A nanobody against an SRPBCC family protein from Methylophilaceae

The most distinctive residue of this site was a glutamate on a target loop, which the starting nanobody met with both a hydrogen bond and a salt bridge. The target was an SRPBCC family protein from Methylophilaceae, possibly a single domain of it. Nothing was measured in the laboratory: all structures were predicted, and each effect was judged by computation.

Target sequence: MKCSLLIASMLISTTFNVFADEAKNLKVHEEISIDAPSVKVWEKVNNFNDLGAWHPAVKTTEIVKGENNKVGAERLLTLQDGGTIKEKLLKYNAKAKTFKYSIIEGVLPVTSYASSVTVKQVGKNKSIVVWDGTFKRKDTSATPAEGQDDATAVKVITSVYRGGLDNLKKISE

Starting nanobody: EVQLVESGGGLVQAGESLRLSCAASGSIFGANVPGWYRQPPGKQREGVAAIYTLGVTDYAESVKGRFAISKANAKNTVYLQMNSLRPEDTAVYYCKVAIGKTGYWGQGTQVTVSS

Residues are numbered sequentially along each chain, without an antibody numbering scheme. The glutamate, target Glu146, was held by the binder's framework Tyr37 and CDR3 Lys96. The binder's CDR2 lay against a target helix running through Thr152 and Val160, and against neighbouring nonpolar residues. Each step mutated the current lead, initially this starting design, and was compared with it.

1. Tyr52Pro replaced a CDR2 ring that rested against Thr152, Lys155 and Val156 of the target helix. Predicted affinity fell sharply, and the mutation was discarded. The variant could not be placed on the target with confidence. Proline probably covered too little of the helix, and may also have distorted the loop.

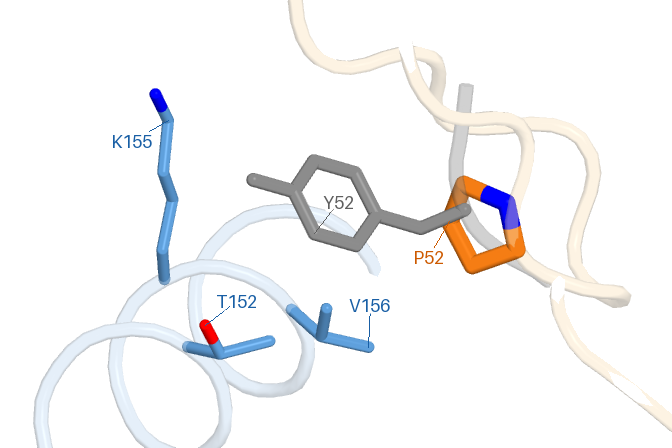
Tyr52Pro beside target Thr152, Lys155 and Val156, with the old side chain in gray, the new one in orange and the target's residues in blue. Each close-up shows one of several predicted models, with close polar atoms joined by dashes; the text follows the consensus of the predictions, so the two can differ.

2. Leu54Ser altered the CDR2 residue that sat among the target's Ala57, Leu79, Leu108 and Val160. The modelled interaction became far weaker, so leucine stayed. No reliable binding geometry emerged, plausibly because a small polar side chain was a poor partner for this hydrophobic patch.

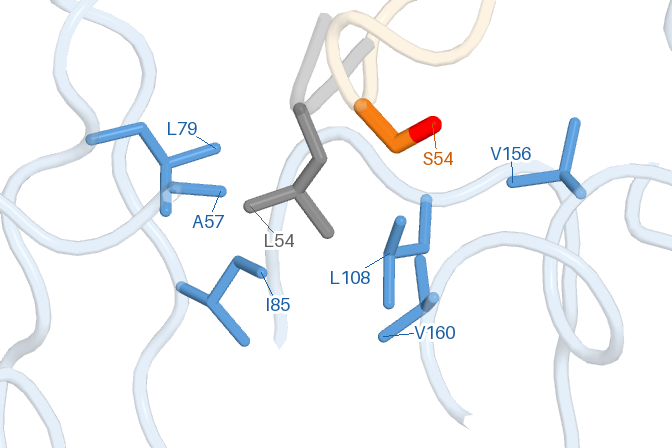
Leu54Ser, laid onto the earlier design's pose, among target Ala57, Leu79, Leu108 and Val160.

3. Leu54Val put a shorter, branched hydrocarbon in place of the same leucine at that patch. It was predicted to be advantageous, and the variant became the current lead. Valine kept contact with the target's Ala57 and Val160, while its backbone formed a hydrogen bond to target Asp81. The smaller side chain may have let the loop settle closer while remaining nonpolar.

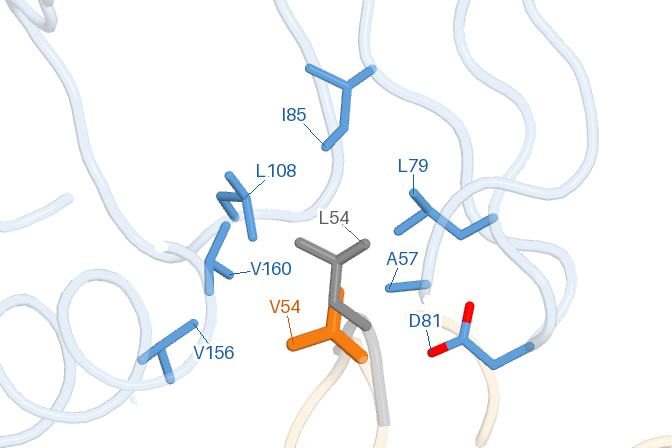
Leu54Val near target Ala57, Leu79, Asp81, Leu108 and Val160.

4. Tyr52Pro + Asp58Thr changed two CDR2 residues facing the target helix: the tyrosine touched Thr152 and Val156, and the aspartate formed a salt bridge with Lys155. The pair was predicted to be severely damaging and was dropped. The model found no convincing arrangement of the complex. Since proline alone had done likewise, the cost of losing the salt bridge could not be judged.

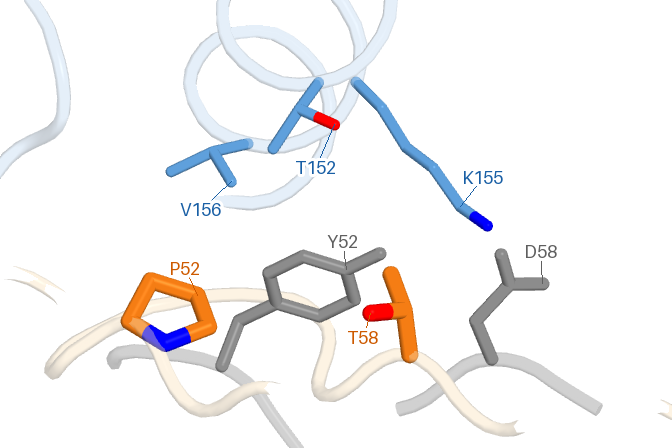
Tyr52Pro + Asp58Thr opposite target Thr152, Lys155 and Val156.

5. Phe29Val + Gly103Lys changed a CDR1 and a CDR3 residue, neither in steady contact with the target. Predicted affinity rose, and both mutations were carried forward. Val29 still had no steady partner and Lys103 only grazed target Glu146, but the binder's Asn32 now hydrogen-bonded to the Glu146 backbone and to target Gln148. Added positive charge near the glutamate, or a shift in CDR1, might have helped; neither mutation was tested alone.

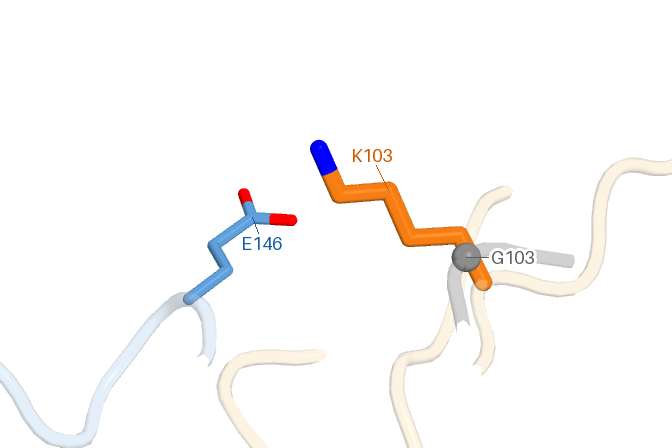
Gly103Lys near target Glu146.

6. Tyr52Ser exchanged the ring lying on the target's Thr152, Lys155 and Val156 for a small alcohol. This was predicted to diminish binding greatly, leaving the current lead unchanged. The variant's position on the target was uncertain. Serine lacks proline's backbone constraint, so lost side-chain surface seemed the likelier explanation for both results.

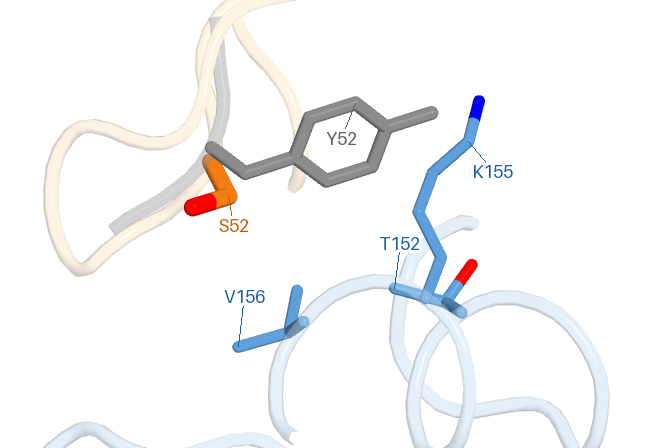
Tyr52Ser beside target Thr152, Lys155 and Val156.

7. Asn32Ser + Tyr52Ser shortened both the CDR1 asparagine bonded to the target's Glu146 backbone and Gln148, and the tyrosine on the target helix. Predicted affinity again dropped steeply, and neither mutation was kept. No dependable complex was modelled. Tyr52Ser was enough to account for this, so the step revealed little about Asn32.

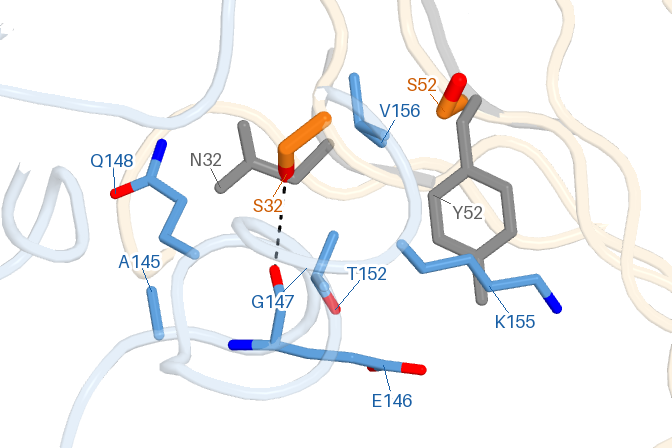
Asn32Ser + Tyr52Ser with target Glu146, Gln148, Thr152, Lys155 and Val156.

8. Val54Gly + Lys101Arg involved the CDR2 valine, then touching target Leu79 and Val160 and bonded through its backbone to Asp81, and a CDR3 lysine that contacted target Ser141 and Ala145. The modelled interaction got weaker, and the pair was set aside. Arg101 kept the hydrogen bond to Ser141, added one to the target's Thr143 backbone and formed a salt bridge with target Asp139. Gly54, however, only brushed Leu79 and Asp81. Emptying the hydrophobic patch probably outweighed the polar gains, although the two effects were not separated.

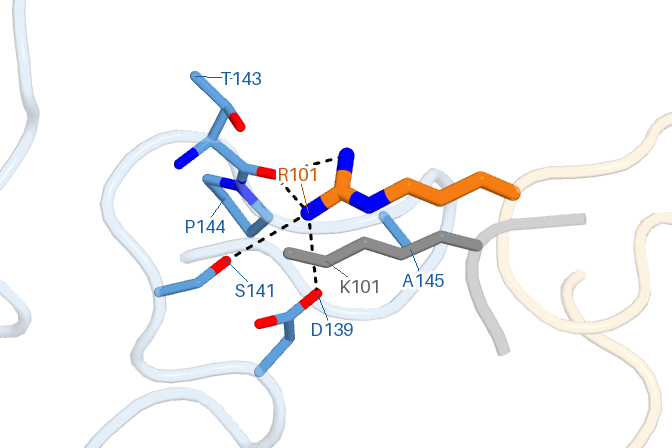
Lys101Arg beside target Asp139, Ser141, Thr143 and Ala145.

9. Tyr52Arg + Thr53Asp introduced charges into CDR2, where the tyrosine lay on the target helix and the threonine touched target Val107 and Leu108. The combination was predicted to be damaging and was not retained. Arg52 reached the target's Pro109, Thr152 and Gly147 backbone but left Lys155 and Val156, and the binder's Val56 lost target Ser159. Asp53 still touched Val107 but came close to target Asp81. Poorer helix coverage and repulsion between the aspartates could both have contributed.

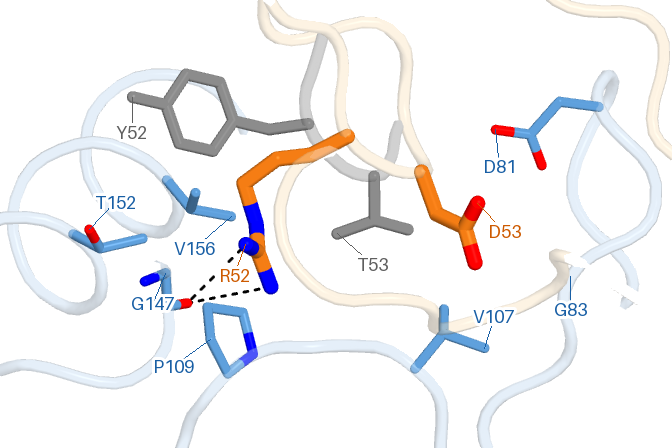
Tyr52Arg + Thr53Asp among target Asp81, Val107, Pro109, Gly147, Thr152 and Val156.

10. Gly30Asn + Thr53Pro + Gly55Asn changed a CDR1 glycine with no steady partner, the threonine on target Val107 and Leu108, and a CDR2 glycine at the fringe of target Asp81. Together they were predicted to boost binding, giving a new current lead. Pro53 rested on Val107, while Asn30 and Asn55 made only marginal contact with Val107 and Asp81, respectively. The contacts did not explain the gain. Replacing glycines and adding a proline may have stiffened the loops, but no single mutation could be credited.

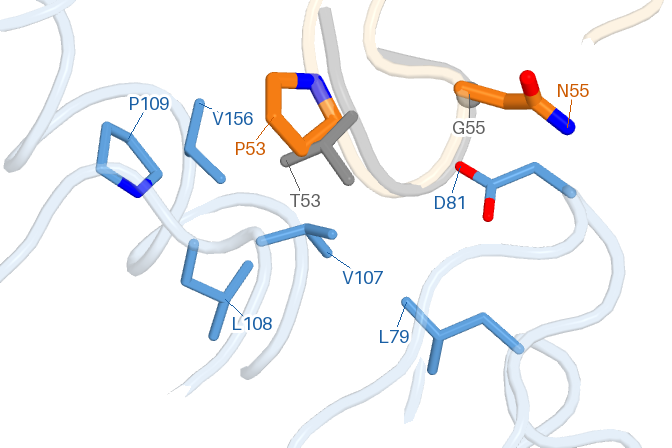
Thr53Pro + Gly55Asn near target Asp81, Val107 and Leu108.

11. Tyr52Glu substituted an acid for the ring against target Thr152, Lys155 and Val156. Predicted affinity fell, and tyrosine was retained. Glu52 touched only Val156 and made no salt bridge with Lys155. A narrow, charged side chain apparently could not replace the broad face of a ring.

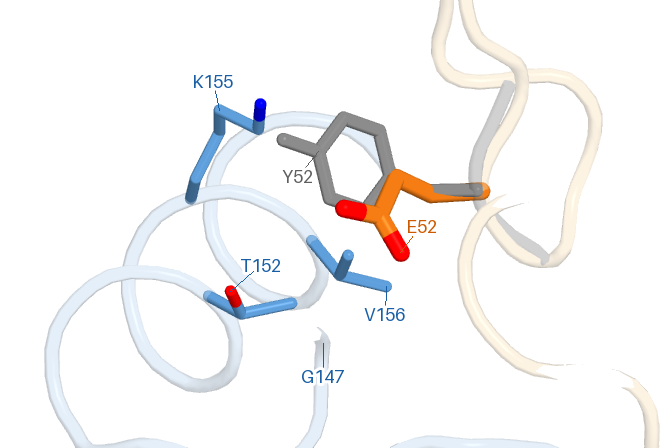
Tyr52Glu opposite target Thr152, Lys155 and Val156.

12. Tyr52Phe removed just the hydroxyl from the ring covering those same helix residues. It was predicted to be tolerated, with essentially no change, so the current lead stood. Phe52 preserved the contacts with target Thr152, Lys155 and Val156. Together with the earlier substitutions, this suggested that the aromatic ring mattered and the hydroxyl was dispensable.

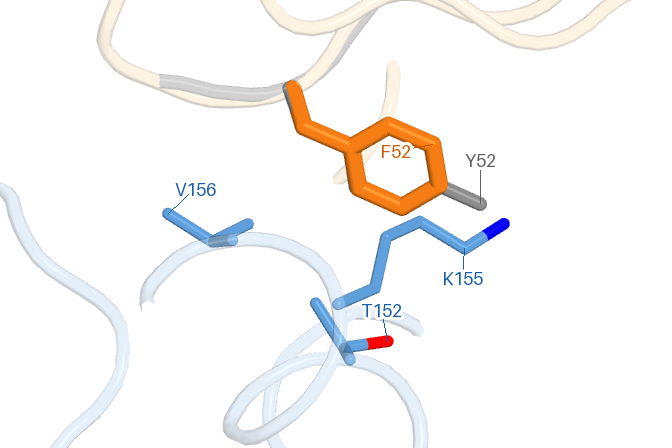
Tyr52Phe against target Thr152, Lys155 and Val156.

13. Asn32Lys + Val54Leu + Lys101Thr touched all three CDRs. The old residues had hydrogen-bonded, respectively, to the target's Glu146 backbone and Gln148, to Asp81, and to Ser141 and the Thr143 backbone. The modelled interaction became much weaker, and all three mutations were rejected. Lys32 merely leaned on Gln148, and Thr101 had no steady partner. Leu54 regained its original hydrophobic contacts but lacked the bond to Asp81, while the binder's Asp58 gained contact with target Lys155. The combined loss of hydrogen bonds was a likely cause, though each mutation's share was unknown.

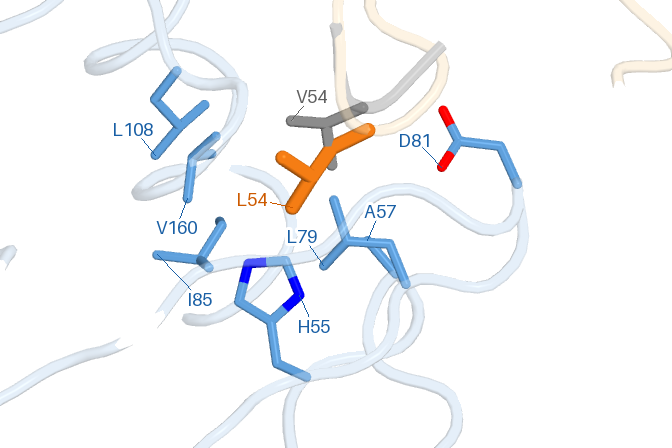
Val54Leu among target Ala57, Leu79, Asp81, Leu108 and Val160.

14. Pro34Leu replaced a CDR1 proline that made no steady contact with the target. Predicted affinity rose, and this variant became the current lead. Leu34 had no steady partner either, but the binder's Asn32 gained contact with target Gly147, and its framework Lys71 formed a salt bridge with target Asp81. The effect therefore seemed indirect, perhaps arising from a freer backbone or better packing within the nanobody.

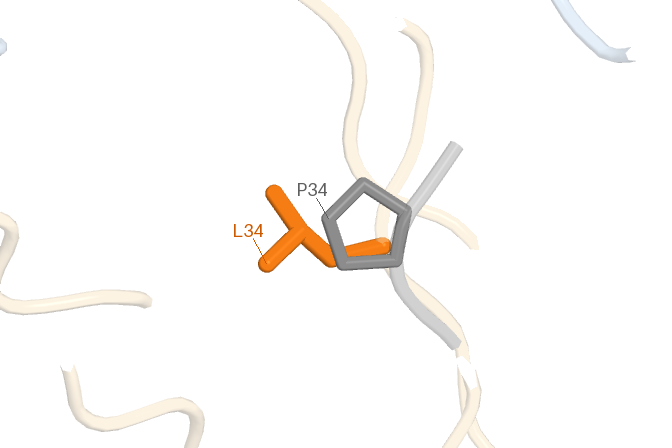
Pro34Leu, with no target residue close enough to be drawn.

15. Val56Arg lengthened a CDR2 side chain that touched Val156 and Ser159 of the target helix. The modelled interaction stayed about the same, and valine was kept. Arg56 left Val156, lay along target Lys155 and hydrogen-bonded to Ser159, while the binder's Tyr52 also gained contact with Lys155. The new polar bond may simply have offset the lost nonpolar contact.

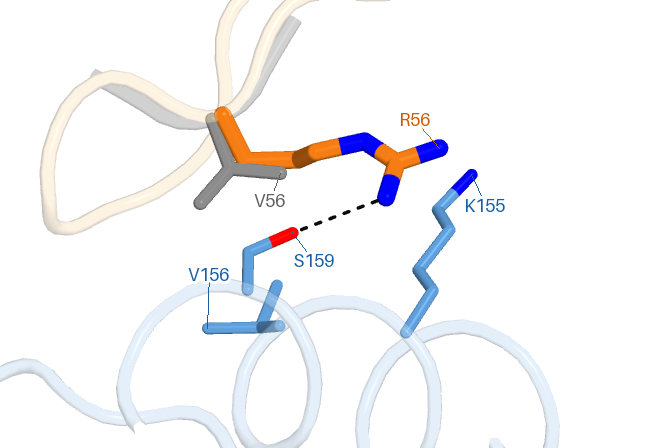
Val56Arg beside target Lys155, Val156 and Ser159.

The best design overall came from step 14 and carried Phe29Val + Gly30Asn + Pro34Leu + Thr53Pro + Leu54Val + Gly55Asn + Gly103Lys. Its interface was modelled with confidence, and its predicted binding was far stronger than that of the starting nanobody.

Final nanobody: EVQLVESGGGLVQAGESLRLSCAASGSIVNANVLGWYRQPPGKQREGVAAIYPVNVTDYAESVKGRFAISKANAKNTVYLQMNSLRPEDTAVYYCKVAIGKTKYWGQGTQVTVSS

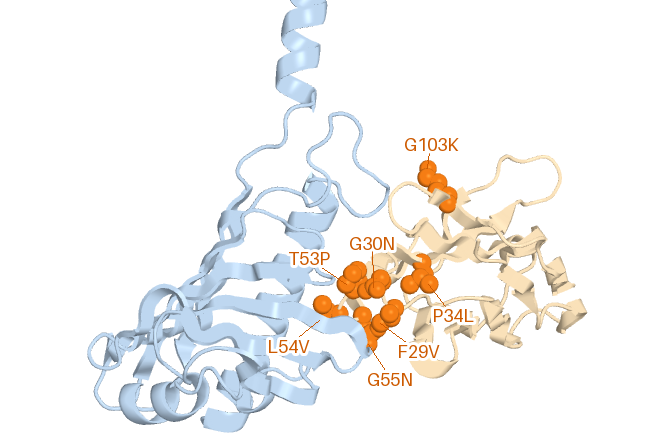
The whole final complex, with the target in pale blue, the binder in pale orange and the side chains that differ from the start as orange spheres.

For this target, the predictions favored a nonpolar core in CDR2: an aromatic ring, tyrosine or phenylalanine, at binder position 52 over target Thr152 and Val156, and a compact hydrophobic residue at position 54 near target Leu108 and Val160, where valine did best. Binder position 56 accepted valine or arginine. Away from direct contact, leucine was preferred to proline at binder position 34.

Around that core, the favored design complemented the target's charges, although most of these pairings were never tested singly. The binder's Tyr37, Lys96 and Lys103 engaged target Glu146, and Asn32 bonded to the same loop. Binder Lys101 reached target Asp139, Ser141 and Thr143; binder Lys71 and Asn73 met target Asp81; and binder Asp58 paired with target Lys155. The predictions argued against proline, serine or glutamate at binder position 52 and serine at 54. On the less certain evidence of combined mutations, they also disfavored arginine at 52, an acid at 53 near target Asp81, glycine at 54, and giving up the hydrogen bonds at 32 and 101.